# Side-chain replacements in a nanobody against ribosomal protein uL24

The target was the bacterial large ribosomal subunit protein uL24.

Target sequence: MALTKFKKGDTVQVITGKDKGKTGKVLEVAKNDFSIMVEGLGLVIKHRRPRKSNEKGQKLTRPTFFAQSKVMLVCSNCGKLSRVSIVTAENGEKSRVCKKCNRTV

Starting nanobody, numbered sequentially along the chain: QVQLQESGGGLVQAGGSLRLSCAASGYTLSDFLVGWYRQAPGKEREFVAAILPDGLTLYADSVKGRFTISRDNAKNTVYLQMNSLKPEDTAVYYCAAFRVTDSDEIEYWGQGTQVTVSS

Structure prediction before any mutation:
């Protein structure tokens, strides 16, 4: 299985679309379609139907998956927005590397 | 053109505090990722702290708990509060501003301010 460019706990910033400029931590990565769920981003409104006649409905907001191509990593080593590359070491081990500072992330 | 000017550096005793300022002219910093970097003699420049447009902050492990980055958009200024200073914090401190779009990548640097921490 190939190492993914993003993982849970990464800090990312959206670079395009309606959430452009917003940041957050990756909550989940969907490897099969290259999408991510980011805390506080991609929010949808969901209405919960009342269970009783005297109970009012609720609005819920929650994040959705969106394309990982819409974000860049905020590198914890250099503090810059960067793309991530996958590098194979001499022993065959793969790691994520920040393209700005060339350090493992 | 954007100009970044650092101030607040100087000589301080170990355990002391300094507050660095990074003021911008010619453009607003509110849409920028703004960071502090430092370079000691004979060493590579290293990341210290960053603040993002939404207010999210990041710190290098070596400064967590001691340094605080903040932003005042009304003054177009970013601050670095440095507490519990150690001799190892001695360096030239640089302010930098970054903005990335899908069509462009912008990077500005200040000239640096010297911080010297005596034992």
């Amino acid at each position: 299985m190939a190492l993914t460019k993003f993982k849970k706990g990464d800090t990312v910033q959206v670079i395009t679309g309606k959430d452009k400029g917003k940041t957050g931590k990756v909550l989940e990565v969907a490897k099969n379609d290259f999408s991510i769920m980011v805390e506080g981003l991609g929010l949808v409104i969901k209405h919960r139907r009342p269970r009783k006649s005297n109970e009012k409905g609720q609005k819920l907001t929650r994040p959705t998956f969106f394309a990982q191509s819409k974000v860049m990593l905020v590198c914890s080593n250099c503090g810059k927005l960067s793309r991530v590359s996958i590098v194979t070491a001499e022993n065959g081990e793969k790691s994520r590397v920040c393209k700005k500072c060339n350090r493992t992330v | 053109q954007v100009q970044l000017q650092e101030s607040g550096g100087g000589l301080v005793q170990a355990g002391g505090s300094l507050r660095l300022s990074c003021a911008a002219s010619g453009y607003t910093l509110s849409d920028f990722l703004v960071g502090w970097y430092r370079q000691a003699p004979g060493k590579e420049r290293e990341f210290v702290a960053a603040i993002l447009p939404d207010g999210l902050t990041l710190y290098a492990d070596s400064v967590k708990g001691r340094f605080t980055i903040s932003r005042d958009n009304a003054k177009n200024t970013v601050y670095l509060q440095m507490n519990s200073l150690k001799p190892e914090d001695t360096a030239v401190y640089y302010c930098a501003a970054f903005r990335v779009t899908d069509s462009d990548e912008i990077e500005y640097w200040g000239q640096g301010t010297q911080v010297t921490v005596s034992s």

All structures were computed, and every binding outcome was inferred from them rather than measured.

## Leucine 52 to histidine and valine 100 to leucine

The predicted effect of changing the binder's leucine 52 to histidine and valine 100 to leucine was weaker binding. Neither this CDR2 and CDR3 variant nor the starting design could be placed reliably on the target, so contacts offered no explanation. The starting design remained the reference, the best design so far.

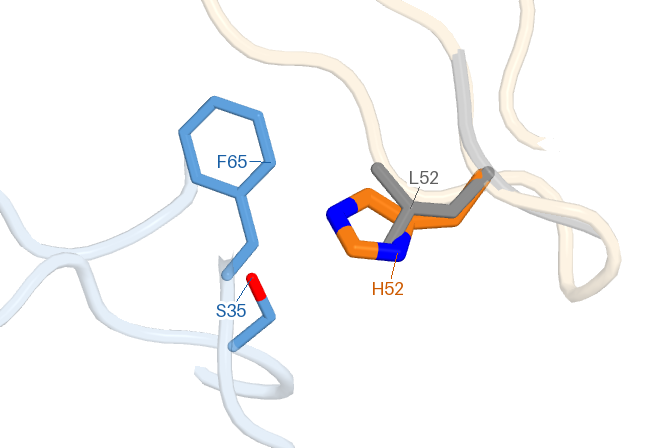
Leucine 52 to histidine near target Ser35 and Phe65, with the old binder laid onto the new pose (old side chain gray, new orange, target residues blue). Here and below, any dashes link polar atoms that lie close in one sampled model; the text goes by what most predictions agree on, which may be fewer bonds.

## Leucine 33 to histidine and glutamate 107 to tryptophan

With leucine 33 to histidine in CDR1 and glutamate 107 to tryptophan in CDR3, the modelled grip on the target was looser than before. The binding geometry remained uncertain, and neither replacement was kept.

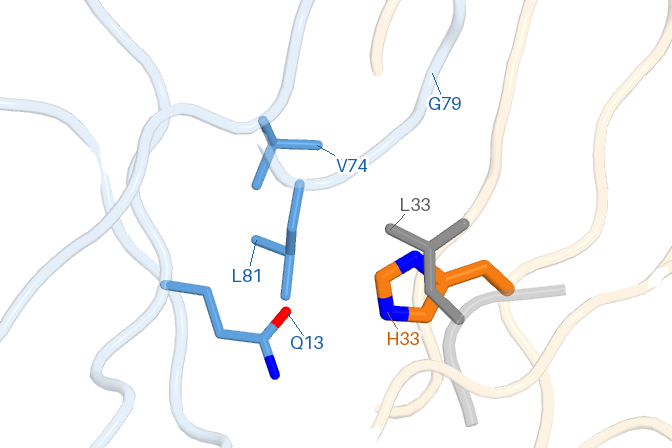
Leucine 33 to histidine, with target Gln13, Val74, Gly79 and Leu81.

## Arginine 99 to tyrosine

What arginine 99 to tyrosine did was boost predicted binding. The nanobody now adopted a well-defined pose, with Tyr99 in CDR3 grazing target Lys20. A neutral aromatic ring may suit this spot beside a lysine better than a charged side chain does. This variant became the reference.

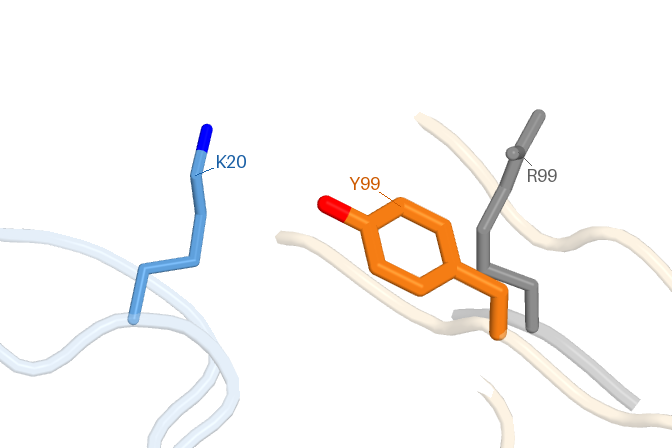
Arginine 99 to tyrosine, with target Lys20.

## Aspartate 31 to asparagine

Computed binding with aspartate 31 to asparagine worsened sharply, and the replacement was dropped. Exchanging the acid for a neutral amide left no reliable pose. Asp31 in CDR1 had made no consistent contact with the target, so direct interactions did not explain the loss.

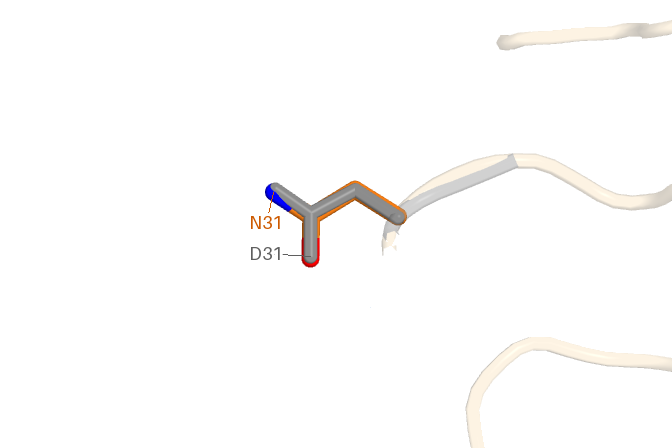
Aspartate 31 to asparagine, with the variant laid onto the earlier design's pose and no target residue close enough to draw.

## Leucine 33 to valine and valine 100 to leucine

The expected effect of leucine 33 to valine with valine 100 to leucine was much weaker binding. In the reference, Leu33 lay against target Val74 and Leu81, and Val100 against target Met72 and Leu81. The variant had no dependable pose and was discarded. Both side chains stayed hydrophobic, which suggested that shape mattered at one or both positions.

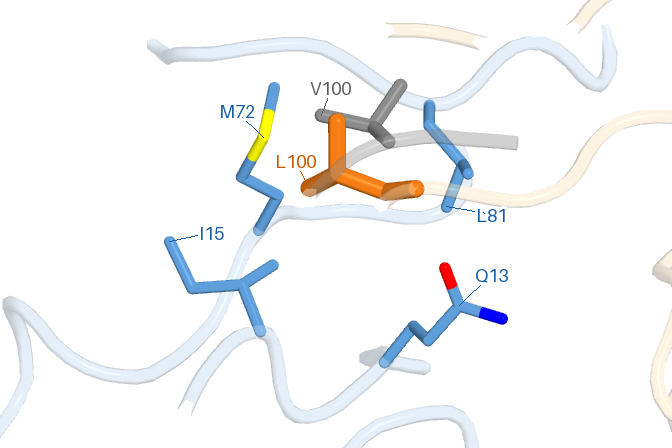
Valine 100 to leucine, with target Gln13, Ile15, Met72 and Leu81.

## Leucine 56 to serine and phenylalanine 98 to tryptophan

With leucine 56 to serine and phenylalanine 98 to tryptophan, the predicted grip was far looser. Leu56 in CDR2 had rested on target Thr11, and Phe98 in CDR3 on target Lys80. The variant could not be placed with confidence and was set aside. Serine may have offered too little nonpolar surface, or tryptophan too much bulk.

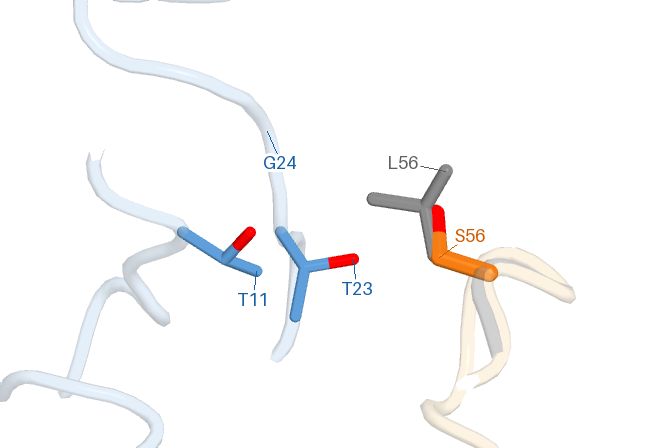
Leucine 56 to serine, laid onto the earlier design's pose, with target Thr11, Thr23 and Gly24.

## Aspartate 102 to glutamate and glutamate 105 to aspartate

Changing aspartate 102 to glutamate and glutamate 105 to aspartate, both in CDR3, left predicted binding essentially as it was. Glu102 still touched target Thr16 but lacked the hydrogen bonds that Asp102 had made to that residue and, backbone to backbone, to target Ile15. Asp105 preserved the salt bridge to target Lys100, while the binder's Asp54 gained a hydrogen bond to the backbone of target Thr23. Gains and losses may have balanced, and the reference was unchanged.

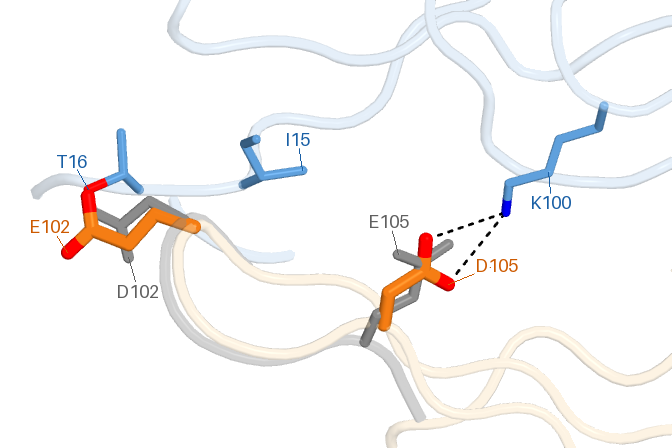
Aspartate 102 to glutamate and glutamate 105 to aspartate, with target Ile15, Thr16 and Lys100.

## Aspartate 31 to asparagine and aspartate 102 to glutamate

Modelled binding with aspartate 31 to asparagine and aspartate 102 to glutamate worsened greatly. The pose that had held Asp102 against target Ile15 and Thr16 became uncertain, and the pair was rejected. Asn31 alone had already caused a large loss, making it the likelier cause.

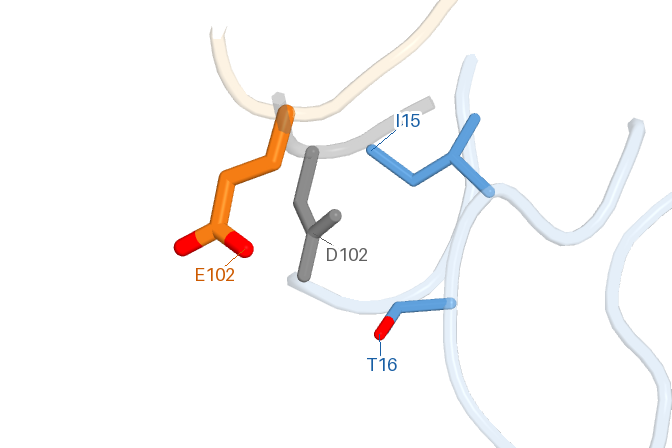
Aspartate 102 to glutamate, laid onto the earlier design's pose, with target Ile15 and Thr16.

## Threonine 101 to serine and glutamate 105 to aspartate

The computed effect of threonine 101 to serine with glutamate 105 to aspartate was weaker binding. In CDR3, Thr101 had leaned on target Lys20 and Glu105 had paired with target Lys100. The variant lacked a reliable pose and was not kept. Because Asp105 had been tolerated earlier, losing the threonine methyl group was a plausible but unproven cause.

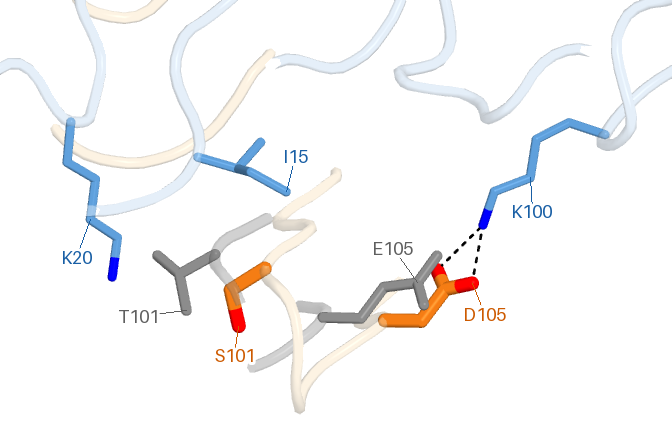
Threonine 101 to serine and glutamate 105 to aspartate, with target Ile15, Lys20 and Lys100.

## Valine 100 to asparagine and aspartate 102 to glutamate

With valine 100 to asparagine and aspartate 102 to glutamate, the expected grip was much looser. No clear pose emerged, and the reference stood. Glu102 had been tolerated in another pairing, so the loss may have reflected a poor fit of asparagine against hydrophobic target Met72 and Leu81, where the compact valine had sat.

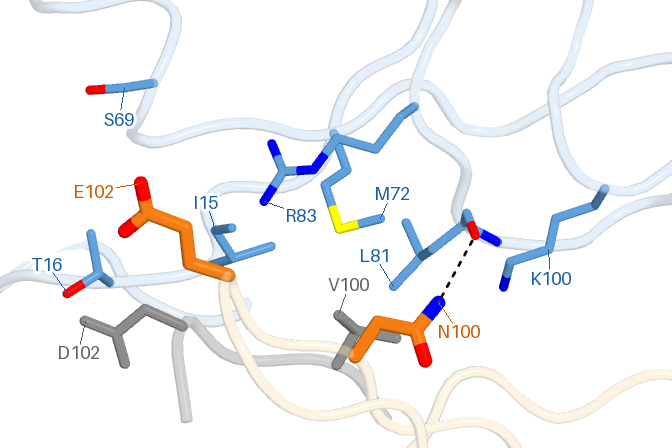
Valine 100 to asparagine and aspartate 102 to glutamate, with target residues including Ile15, Thr16, Met72 and Leu81.

## Aspartate 54 to threonine

What aspartate 54 to threonine did was greatly reduce predicted binding. Asp54 in CDR2 had lain against target Thr23 and hydrogen-bonded to it, whereas the variant had no trustworthy pose. A hydroxyl group apparently could not stand in for the carboxylate, and aspartate was retained.

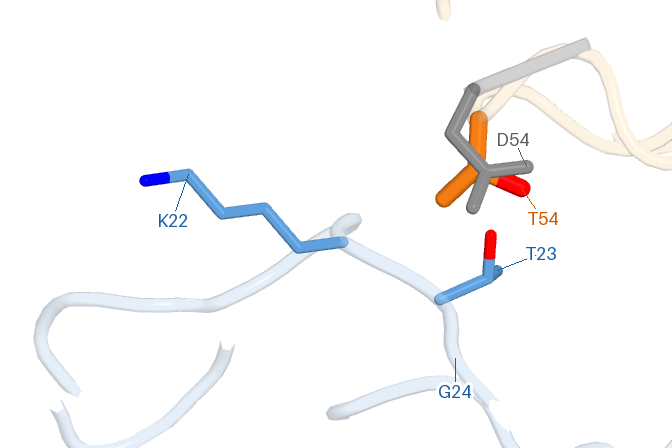
Aspartate 54 to threonine, laid onto the earlier design's pose, with target Lys22, Thr23 and Gly24.

## Phenylalanine 98 to glutamine and threonine 101 to aspartate

Predicted binding with phenylalanine 98 to glutamine and threonine 101 to aspartate improved greatly. Whereas Phe98 had rested on target Lys80, Gln98 lay against target Leu81 and hydrogen-bonded to its backbone. Asp101 turned a simple contact with target Lys20 into a salt bridge. Nearby, Leu33 gained contact with target Gly79 and Lys80, and framework Tyr37 shifted its packing from target Cys78 to Lys80.

Both replacements supplied a polar partner for a group on the target, which may explain the gain, although their contributions were not separated. This variant, which also carried Tyr99, became the reference.

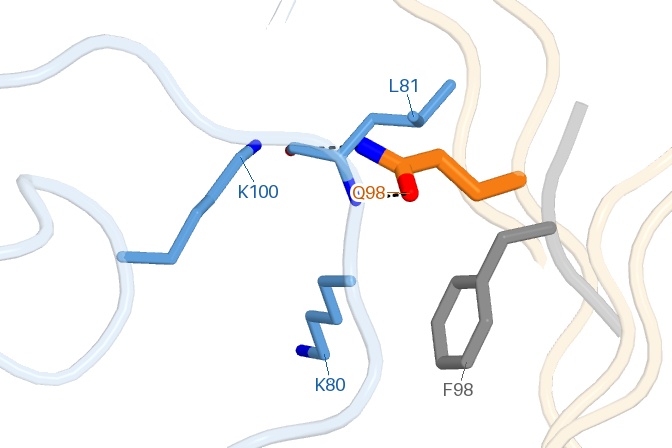
Phenylalanine 98 to glutamine, with target Lys80, Leu81 and Lys100.

## Proline 53 to lysine and aspartate 54 to methionine

The modelled effect of proline 53 to lysine with aspartate 54 to methionine was far weaker binding. In CDR2, Lys53 settled against target Gly21, which proline had only brushed. Met54, however, merely skimmed target Gly21 to Thr23, without the hydrogen bonds of Asp54 to that threonine and its backbone. Leu33 and Ala50 also lost contact with target Gly79, although Asp102 regained its backbone bond to target Ile15. The lost interactions probably outweighed the new ones, and the variant was discarded.

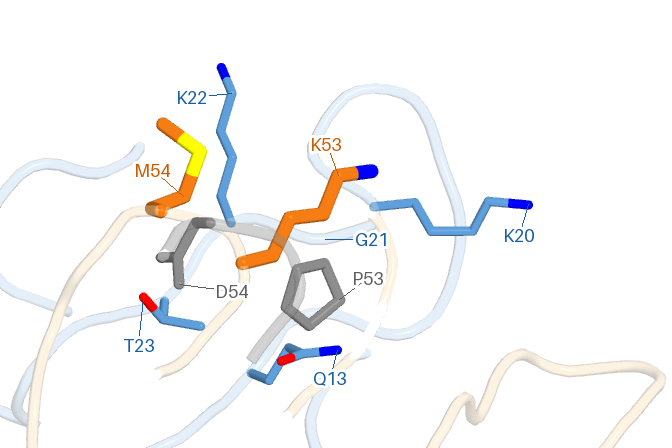
Proline 53 to lysine and aspartate 54 to methionine, with target Gln13 and Lys20 through Thr23.

## Aspartate 54 to tyrosine

The aspartate 54 to tyrosine variant's predicted grip was far looser than that of the reference. The ring lay on target Gly21 and Lys22 but made no hydrogen bond to target Thr23. Leu33 and Ala50 again parted from target Gly79, and gains at target Gln13 and Ile15 did not compensate. Together with the threonine and methionine results, this pointed to a need for the small carboxylate, so Asp54 stayed.

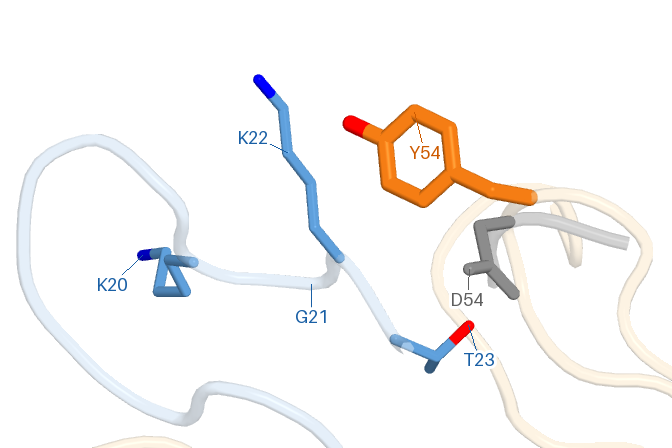
Aspartate 54 to tyrosine, with target Lys20, Gly21, Lys22 and Thr23.

## Leucine 58 to isoleucine

Changing leucine 58 to isoleucine left computed binding about as it was. Both side chains at this CDR2 position rested on target Val74, suggesting that the hydrophobic contact was insensitive to where the chain branched. The reference kept Leu58.

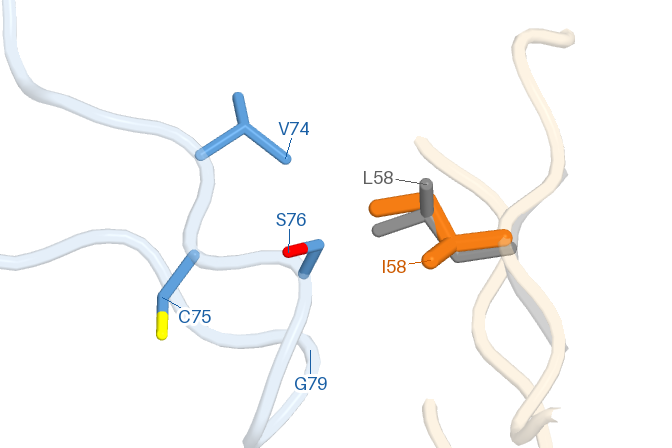
Leucine 58 to isoleucine, with target Val74, Cys75, Ser76 and Gly79.

## Tyrosine 99 to aspartate and aspartate 101 to tryptophan

Expected binding with tyrosine 99 to aspartate and aspartate 101 to tryptophan worsened severely. Both original residues had engaged target Lys20, Tyr99 by packing and a hydrogen bond and Asp101 by a salt bridge. The variant had no settled pose and was rejected. An acid at position 99 apparently could not make up for dismantling this arrangement.

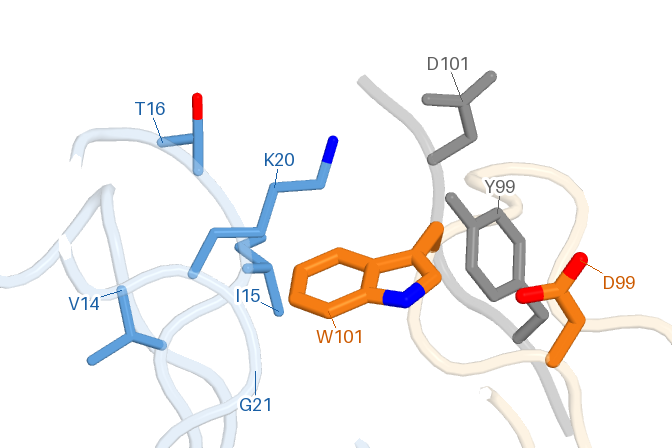
Tyrosine 99 to aspartate and aspartate 101 to tryptophan, with target residues including Ile15, Thr16 and Lys20.

## Aspartate 54 to threonine and valine 100 to methionine

The predicted effect of aspartate 54 to threonine with valine 100 to methionine was much weaker binding. Asp54 had hydrogen-bonded to target Thr23, and Val100 had nestled among target Ile15, Met72 and Leu81. The variant could not be positioned reliably and was dropped. Thr54 alone had been very damaging earlier, so the role of methionine remained unclear.

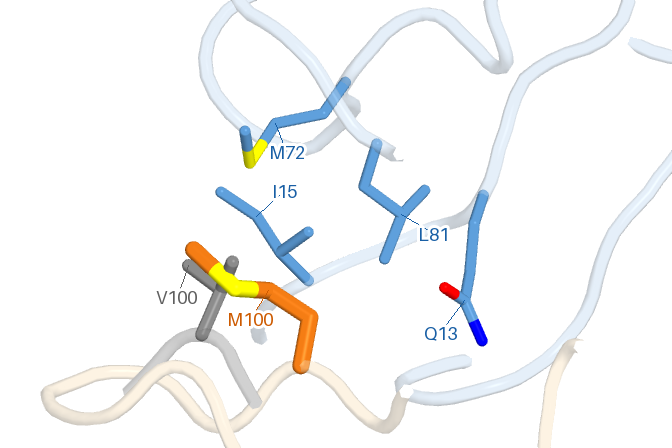
Valine 100 to methionine, with target Gln13, Ile15, Met72 and Leu81.

## Leucine 33 to histidine and tyrosine 99 to arginine

With leucine 33 to histidine and tyrosine 99 to arginine, the computed grip was much looser. His33 kept contact with target Lys80 and Leu81 and hydrogen-bonded to the backbone of target Gly79. Arg99, by contrast, lost the tyrosine's hold on target Lys20, perhaps through charge repulsion. Framework Phe47, Ala50 and Asp102 also lost contacts with target Asn77, Gly79 and Thr16, respectively. The earlier gain from Tyr99 implicated the arginine without clearing the histidine, and neither was kept.

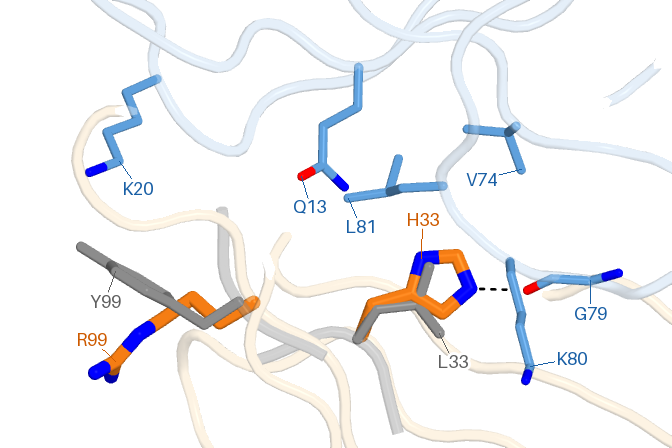
Leucine 33 to histidine and tyrosine 99 to arginine, with target residues including Lys20, Gly79, Lys80 and Leu81.

## Aspartate 102 to glutamate and glutamate 105 to aspartate, alongside Gln98 and Asp101

What aspartate 102 to glutamate and glutamate 105 to aspartate did in this background was boost predicted binding. Glu102 kept the hydrogen bond to target Thr16 and also packed against it, plausibly through its extra methylene group. Asp105 maintained the salt bridge to target Lys100. Elsewhere, Pro53 closed onto target Gln13 and Glu107 onto target Lys80, while target Lys20 lost its packing with Tyr99 and its salt bridge with Asp101. The same pair had been neutral before, so its value appeared to depend on the surrounding loop. This variant became the reference.

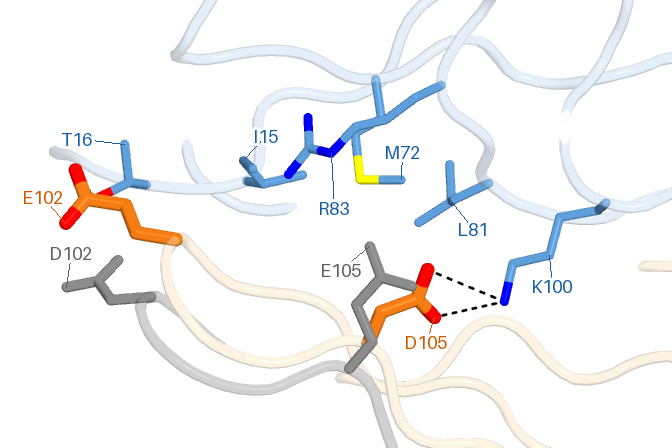
Aspartate 102 to glutamate and glutamate 105 to aspartate, with target residues including Ile15, Thr16 and Lys100.

## The resulting design and the target's preferences

That last reference was the best design overall, with a confidently modelled interface and far stronger predicted binding than the start. It combined phenylalanine 98 to glutamine, arginine 99 to tyrosine, threonine 101 to aspartate, aspartate 102 to glutamate and glutamate 105 to aspartate, all in CDR3.

Final sequence: QVQLQESGGGLVQAGGSLRLSCAASGYTLSDFLVGWYRQAPGKEREFVAAILPDGLTLYADSVKGRFTISRDNAKNTVYLQMNSLKPEDTAVYYCAAQYVDESDDIEYWGQGTQVTVSS

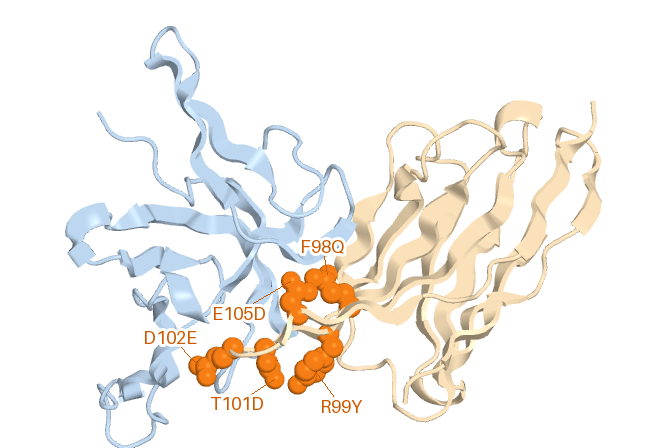
The whole final complex, with the target pale blue, the binder pale orange and side chains that differ from the start as orange spheres.

The predictions favored a binder with closely fitted hydrophobic side chains: Val100 against target Ile15, Met72 and Leu81, Leu33 along target Gly79 to Leu81, and leucine or isoleucine at position 58 against target Val74. Leu52 and Leu56 covered target Thr23, and framework Tyr37 and Phe47 met target Asn77 to Lys80.

Around these, the predictions favored hydrogen-bonding partners, namely Asp54 for target Thr23, Gln98 for the backbone of target Leu81, Tyr99 for target Lys20 and Glu102 for target Thr16. Acids suited the target's lysines, with Asp105 pairing with target Lys100 and Glu107 with target Lys80 and Lys100, although the salt bridge from Asp101 appeared dispensable.

The clearest changes to avoid were loss of the carboxylate at binder position 54, arginine at 99 and, for reasons the contacts did not reveal, asparagine at 31. Every variant that replaced Leu33 or Val100 was also predicted to bind more weakly, but each carried a second replacement, so the case for keeping those residues was less direct.